Editing an antibody against an SMI1/KNR4 family protein

The target was an SMI1/KNR4 family protein: MNNYQELLPTGYQWVKKQSIFGYEPFSQLQPWYLLSEEKIFWVHKNWRTDKKILVFAQRQDCDSLAGINFDENLNEFNEIYLIQGWTPEGFEIIETYKTFWEWFKSVIDDIQEWVEVE

The starting antibody Fv, numbered sequentially along each chain, was: VH: QVQLQESGPGLVKPSETLSVTCTVSGGSVSEDFVYWGWIRQPPGKGLEWIGSIFFNGRTRYNPSLKSRVTISVDTSKNQFSLKLSSVTAADTAVYYCARTPSHVVGLIKIPSGGYFAHWGQGTLVTVSS VL: DIQMTQSPSTLSASVGDSVTITCRASQSVSYYLAWYQQKPGKAPKLLIYKASILESGVPSRFSGSGSGTEFTLTISSLQPDDFATYYCQQLKRPPWTFGQGTKLEIK

Every structure and binding outcome here was predicted, and none was checked by experiment.

The first step, heavy p.Val105Trp with heavy p.Ile108Glu, was predicted to strongly disfavor binding. In CDR-H3, the valine had nestled against target Phe41, Trp47 and Trp86, and the isoleucine against target Leu35, Lys39, Phe41, Gln58 and Leu65. The variant could not be placed reliably. Extra bulk or charge may have suited this largely hydrophobic surface poorly.

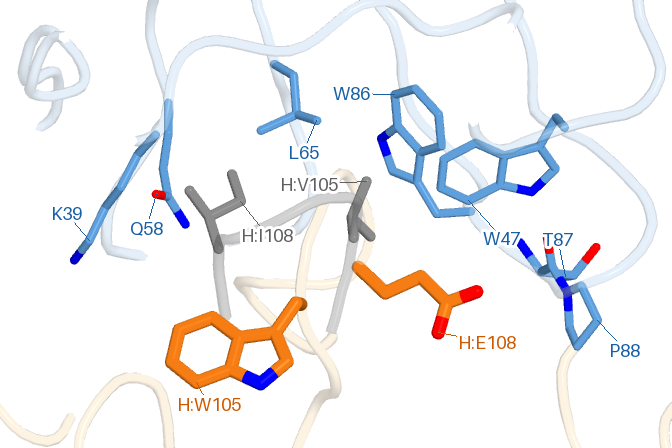
Heavy p.Val105Trp and p.Ile108Glu overlaid on the earlier pose, with old side chains gray, new ones orange, and target residues including Lys39, Trp47 and Trp86 blue. The close-ups each come from a single predicted structure, whose polar contacts are dashed; only those that persist from model to model count as bonds in the text.

Heavy p.Val105Arg alone likely made the antibody a far looser binder than the baseline. No dependable pose emerged, plausibly because a long, charged side chain could not replace valine among the target's aromatic rings.

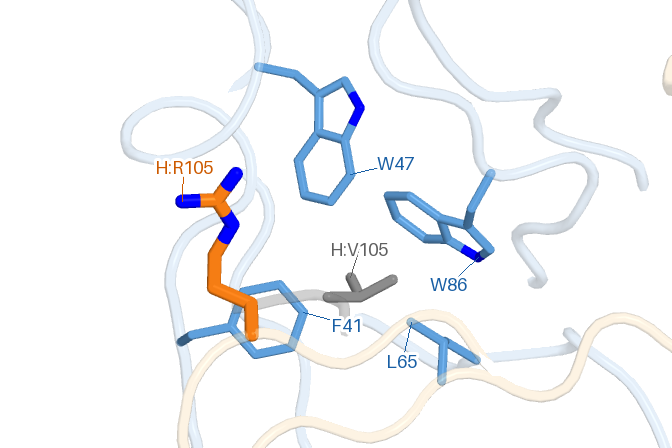
Heavy p.Val105Arg overlaid on the earlier pose, beside target Phe41, Trp47 and Trp86.

For this antibody, heavy p.Phe33Asp with heavy p.Thr59Ser hindered predicted binding. The CDR-H1 phenylalanine had rested on target Gln60, while the CDR-H2 threonine only grazed target Glu118. Losing the ring seemed the likelier cause, but the edits were not separated and the new pose was uncertain.

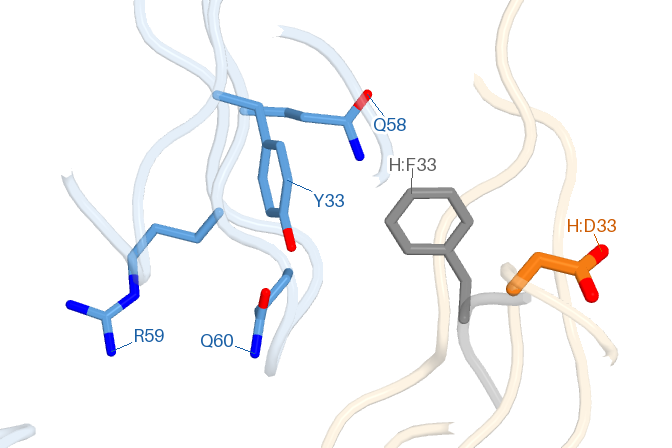
Heavy p.Phe33Asp with target Tyr33, Gln58, Arg59 and Gln60.

With heavy p.Gly106Thr, recognition of the target was expected to deteriorate sharply. This CDR-H3 glycine had only brushed target Phe41, Asn46 and Trp47, yet replacing it left no trustworthy pose. Perhaps the loop needed glycine's backbone freedom, or had no room for a side chain.

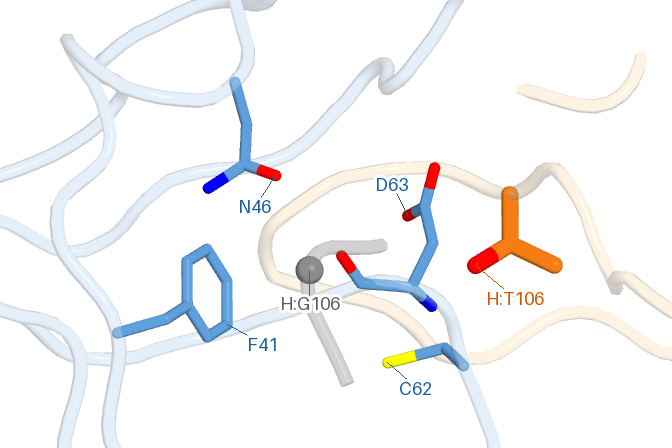
Heavy p.Gly106Thr overlaid on the earlier pose, near target Phe41 and Asn46.

Modelled binding after heavy p.Arg60Tyr improved. The CDR-H2 arginine had formed a salt bridge with target Asp61, but also sat near the positive target Arg59. Tyrosine merely skimmed target Trp114, so relief from repulsion may have outweighed the lost bridge. Elsewhere, heavy Val105 gained packing on target Leu65 and heavy Leu107 on target Phe41, while heavy Ile110 left target Trp86. This became the baseline.

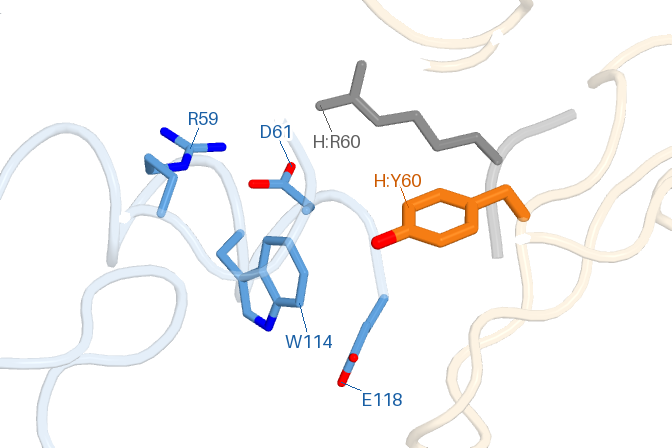
Heavy p.Arg60Tyr with target Arg59, Asp61 and Trp114.

Heavy p.Gly106Ile, back in CDR-H3, strongly disfavored computed binding. Glycine's light touch on target Phe41, Asn46 and Trp47 again gave way to an unreliable pose. Polar threonine and nonpolar isoleucine had fared alike, suggesting a problem of space or backbone shape.

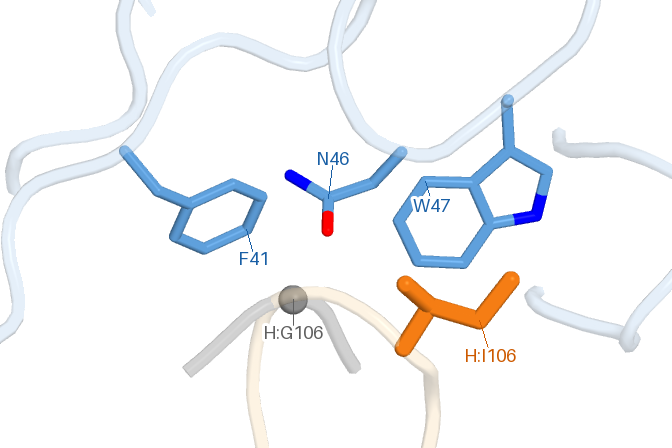
Heavy p.Gly106Ile overlaid on the earlier pose, near target Phe41, Asn46 and Trp47.

Heavy p.Phe54Leu with heavy p.Pro111Ala likely made a tighter binder than the baseline. Both positions let go of target Gln60, while the CDR-H2 leucine stayed on target Asp61 and the CDR-H3 alanine on target Asp61 and Cys62. Heavy Phe33, Phe55 and Ile110 gained packing on target Gln58, Gln60 and Trp86, respectively, though heavy Val105 lost target Leu65. The smaller residues may have let their neighbors settle. Both edits were carried forward.

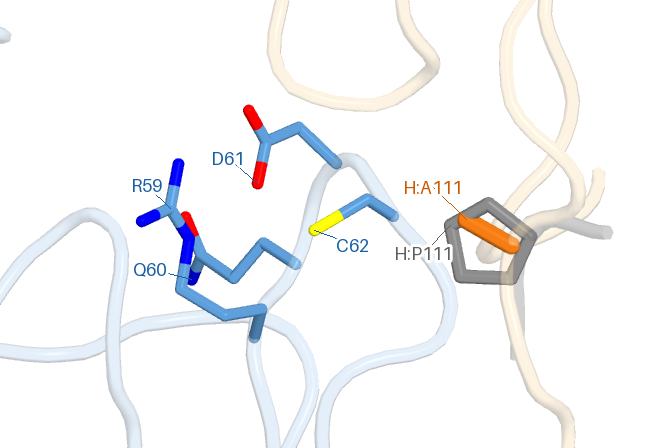
Heavy p.Pro111Ala with target Gln60, Asp61 and Cys62.

For this antibody, heavy p.Tyr35Leu with light p.Lys50Arg was about neutral for predicted binding. In CDR-H1, leucine still lay against target Asp61 but lost tyrosine's hydrogen bond to its backbone. In CDR-L2, arginine traded a salt bridge with target Asp63 for one with target Glu92, and leaned on target Gly85 and Thr87. Heavy Asp32 also gained hydrogen bonds to target Tyr33 and Gln60. Gains and losses apparently balanced, and the baseline stayed.

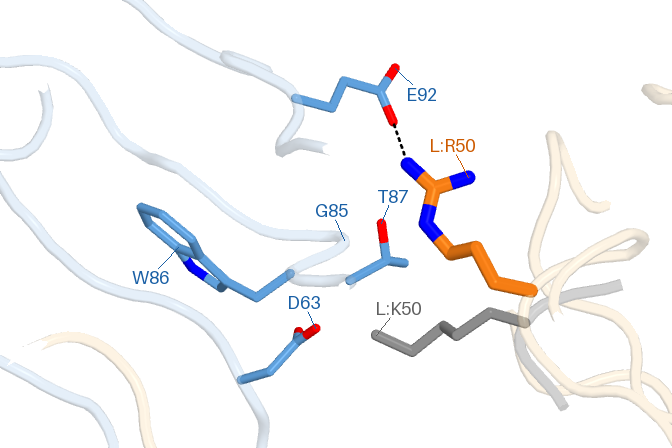
Light p.Lys50Arg with target Asp63, Gly85, Thr87 and Glu92.

With heavy p.Ile108Thr and heavy p.Ala111Tyr, recognition was expected to deteriorate. Threonine kept target Leu35, Lys39 and Phe41 and added a hydrogen bond to that lysine's backbone, but no longer reached target Gln58 or Leu65. Tyrosine had the same partners as alanine, while heavy Ile110 lost target Asp63. Either reduced hydrophobic packing or crowding could have been responsible.

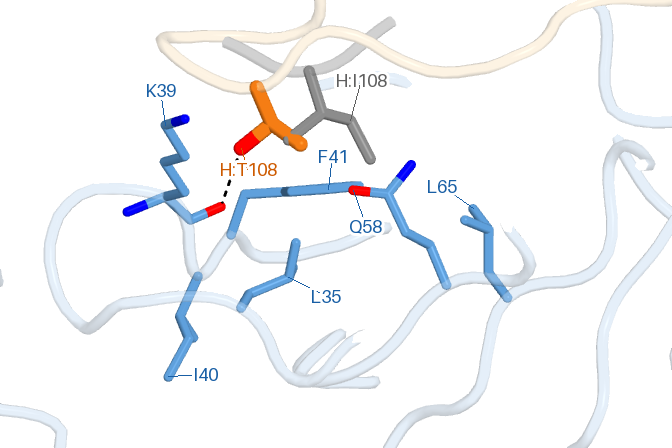
Heavy p.Ile108Thr with target Leu35, Lys39, Phe41 and Leu65.

Modelled binding after heavy p.Ile110Ala and light p.Lys50Tyr remained comparable. The CDR-H3 alanine still met target Asp63 and Trp86. Tyrosine replaced the salt bridge to that aspartate with a hydrogen bond and lay against the tryptophan, which heavy His103 and Val104 now engaged too. These gains may have offset the smaller side chain and lost charge. Neither edit was kept.

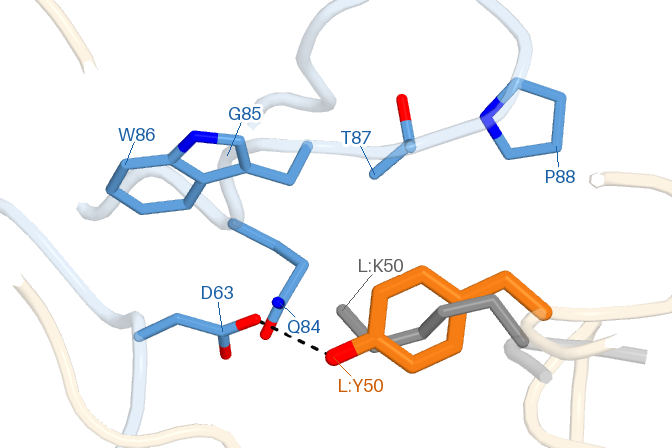
Light p.Lys50Tyr with target Asp63, Gly85 and Trp86.

The next step, heavy p.Tyr35Asp with heavy p.Ala111Ser, was predicted to disfavor binding greatly. Tyrosine's packing and hydrogen bond at target Asp61 vanished, and aspartate found no lasting partner, perhaps because the negative charges repelled. Serine kept alanine's packing and added hydrogen bonds to the backbone of target Gln60 and Asp63, but these did not rescue the pair.

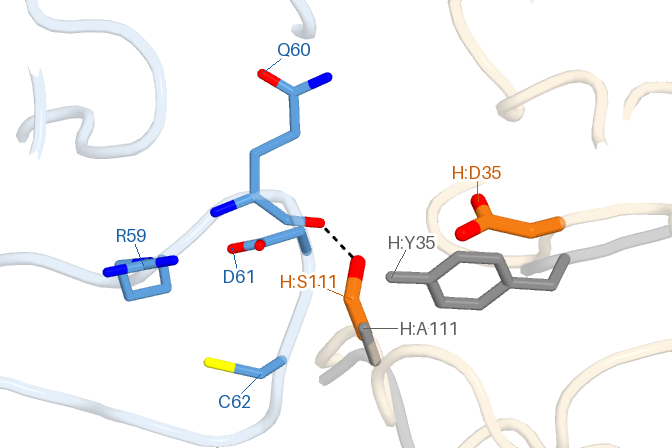
Heavy p.Tyr35Asp and p.Ala111Ser with target Gln60, Asp61 and Cys62.

Heavy p.Leu54Ile, heavy p.Ala111Leu and light p.Tyr31Ser together likely made a much looser binder than the baseline. Isoleucine lost target Asp61, the new leucine lost target Cys62, and the CDR-L1 serine gave up a faint contact with target Glu92. Heavy Tyr35 also stopped packing against target Asp61, and light Lys50 lost its salt bridge. The altered shapes may have unsettled the fit around this target loop.

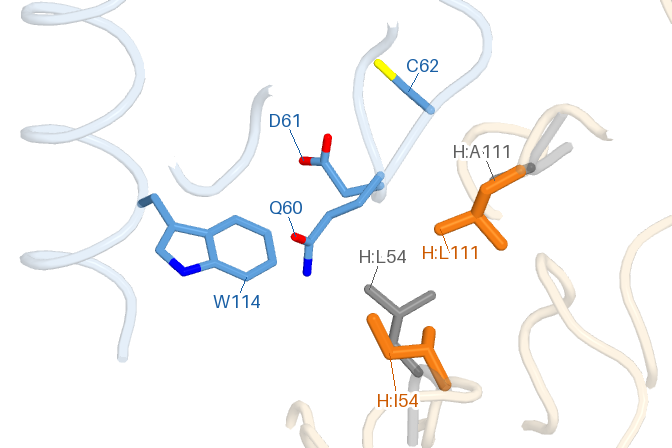
Heavy p.Leu54Ile and p.Ala111Leu with target Gln60, Asp61 and Cys62.

For this antibody, heavy p.Gly106Ser, p.Ile108Lys and p.Gly113Asp severely hindered predicted binding. The glycines had lightly touched target Asn46 and Asp61, respectively, and the isoleucine had covered the patch around target Leu35 and Phe41. With no credible pose, the cause stayed open: a stiffer loop, a charge on a hydrophobic patch, or an acid beside an acid.

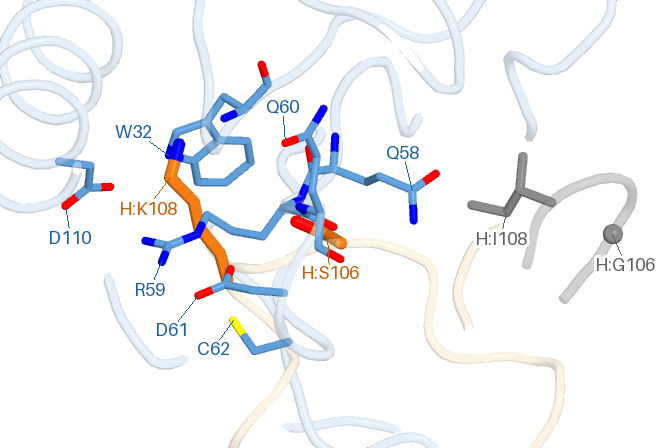
Heavy p.Gly106Ser and p.Ile108Lys overlaid on the earlier pose, with target Gln58 through Cys62.

With heavy p.Asp32Ser, p.Phe55Tyr and p.Arg58Lys, recognition was expected to improve. Serine removed a CDR-H1 negative charge near target Glu24. In CDR-H2, tyrosine lost target Pro25 but stayed on target Gln60, adding hydrogen bonds to its backbone and to target Tyr33. Lysine preserved arginine's packing and backbone hydrogen bond at target Trp114. Less repulsion and a well-placed hydroxyl were plausible reasons, though neither was isolated. All three edits entered the baseline.

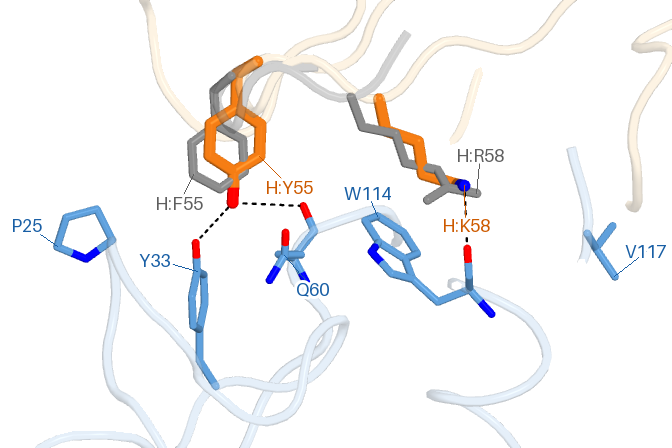
Heavy p.Phe55Tyr and p.Arg58Lys with target Pro25, Tyr33, Gln60 and Trp114.

Modelled binding after light p.Ser30Arg deteriorated. The CDR-L1 serine had scarcely reached target Glu92, whereas arginine formed a salt bridge with it and a hydrogen bond to target Gln84. Those local gains did not explain the result. Among mixed shifts farther away, heavy Tyr55 lost its hydrogen bond to target Gln60, and heavy Phe33 and His103 left target Tyr33 and Trp86, respectively, so the wider fit may have suffered.

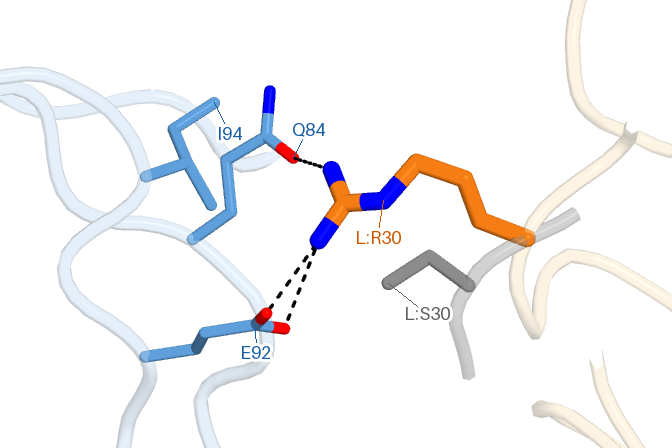
Light p.Ser30Arg with target Gln84, Glu92 and Ile94.

The best design, predicted to bind far better than the start and with a confidently modelled interface, carried heavy p.Asp32Ser, p.Phe54Leu, p.Phe55Tyr, p.Arg58Lys, p.Arg60Tyr and p.Pro111Ala: VH: QVQLQESGPGLVKPSETLSVTCTVSGGSVSESFVYWGWIRQPPGKGLEWIGSILYNGKTYYNPSLKSRVTISVDTSKNQFSLKLSSVTAADTAVYYCARTPSHVVGLIKIASGGYFAHWGQGTLVTVSS VL: DIQMTQSPSTLSASVGDSVTITCRASQSVSYYLAWYQQKPGKAPKLLIYKASILESGVPSRFSGSGSGTEFTLTISSLQPDDFATYYCQQLKRPPWTFGQGTKLEIK

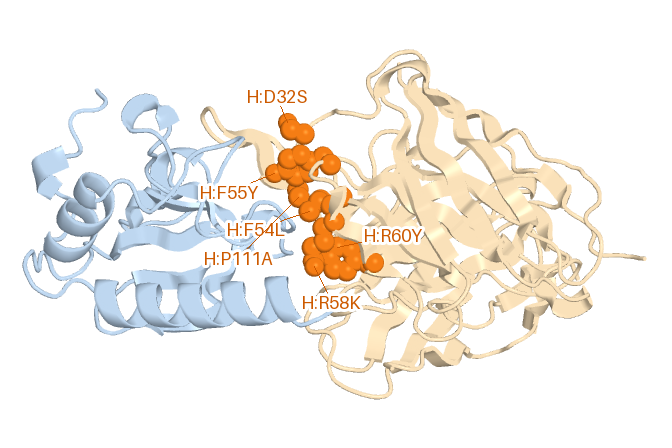
The whole final complex, with the target pale blue, the antibody pale orange, and side chains that differ from the start as orange spheres.

So what did this target want? The predictions favored a hydrophobic CDR-H3, with compact heavy Val105 among the target's aromatic rings, heavy Ile108 on target Leu35 and Phe41, and glycine at heavy 106. Around target Gln60 to Cys62, they favored designs with an aromatic heavy Phe33, hydrogen-bonding heavy Tyr35 and Tyr55, and modestly sized heavy Leu54 and Ala111, although that evidence came from combined edits. They also favored neutral residues at heavy 32 and 60, where like charges had faced the target. Heavy 110 and light 50, beside target Asp63 and Trp86, appeared more forgiving.

The predictions argued against charge at heavy 105 or 108, a side chain at heavy 106, and acids near target Gln60 and Asp61. A new salt bridge or hydrogen bond was not enough to ensure better predicted binding.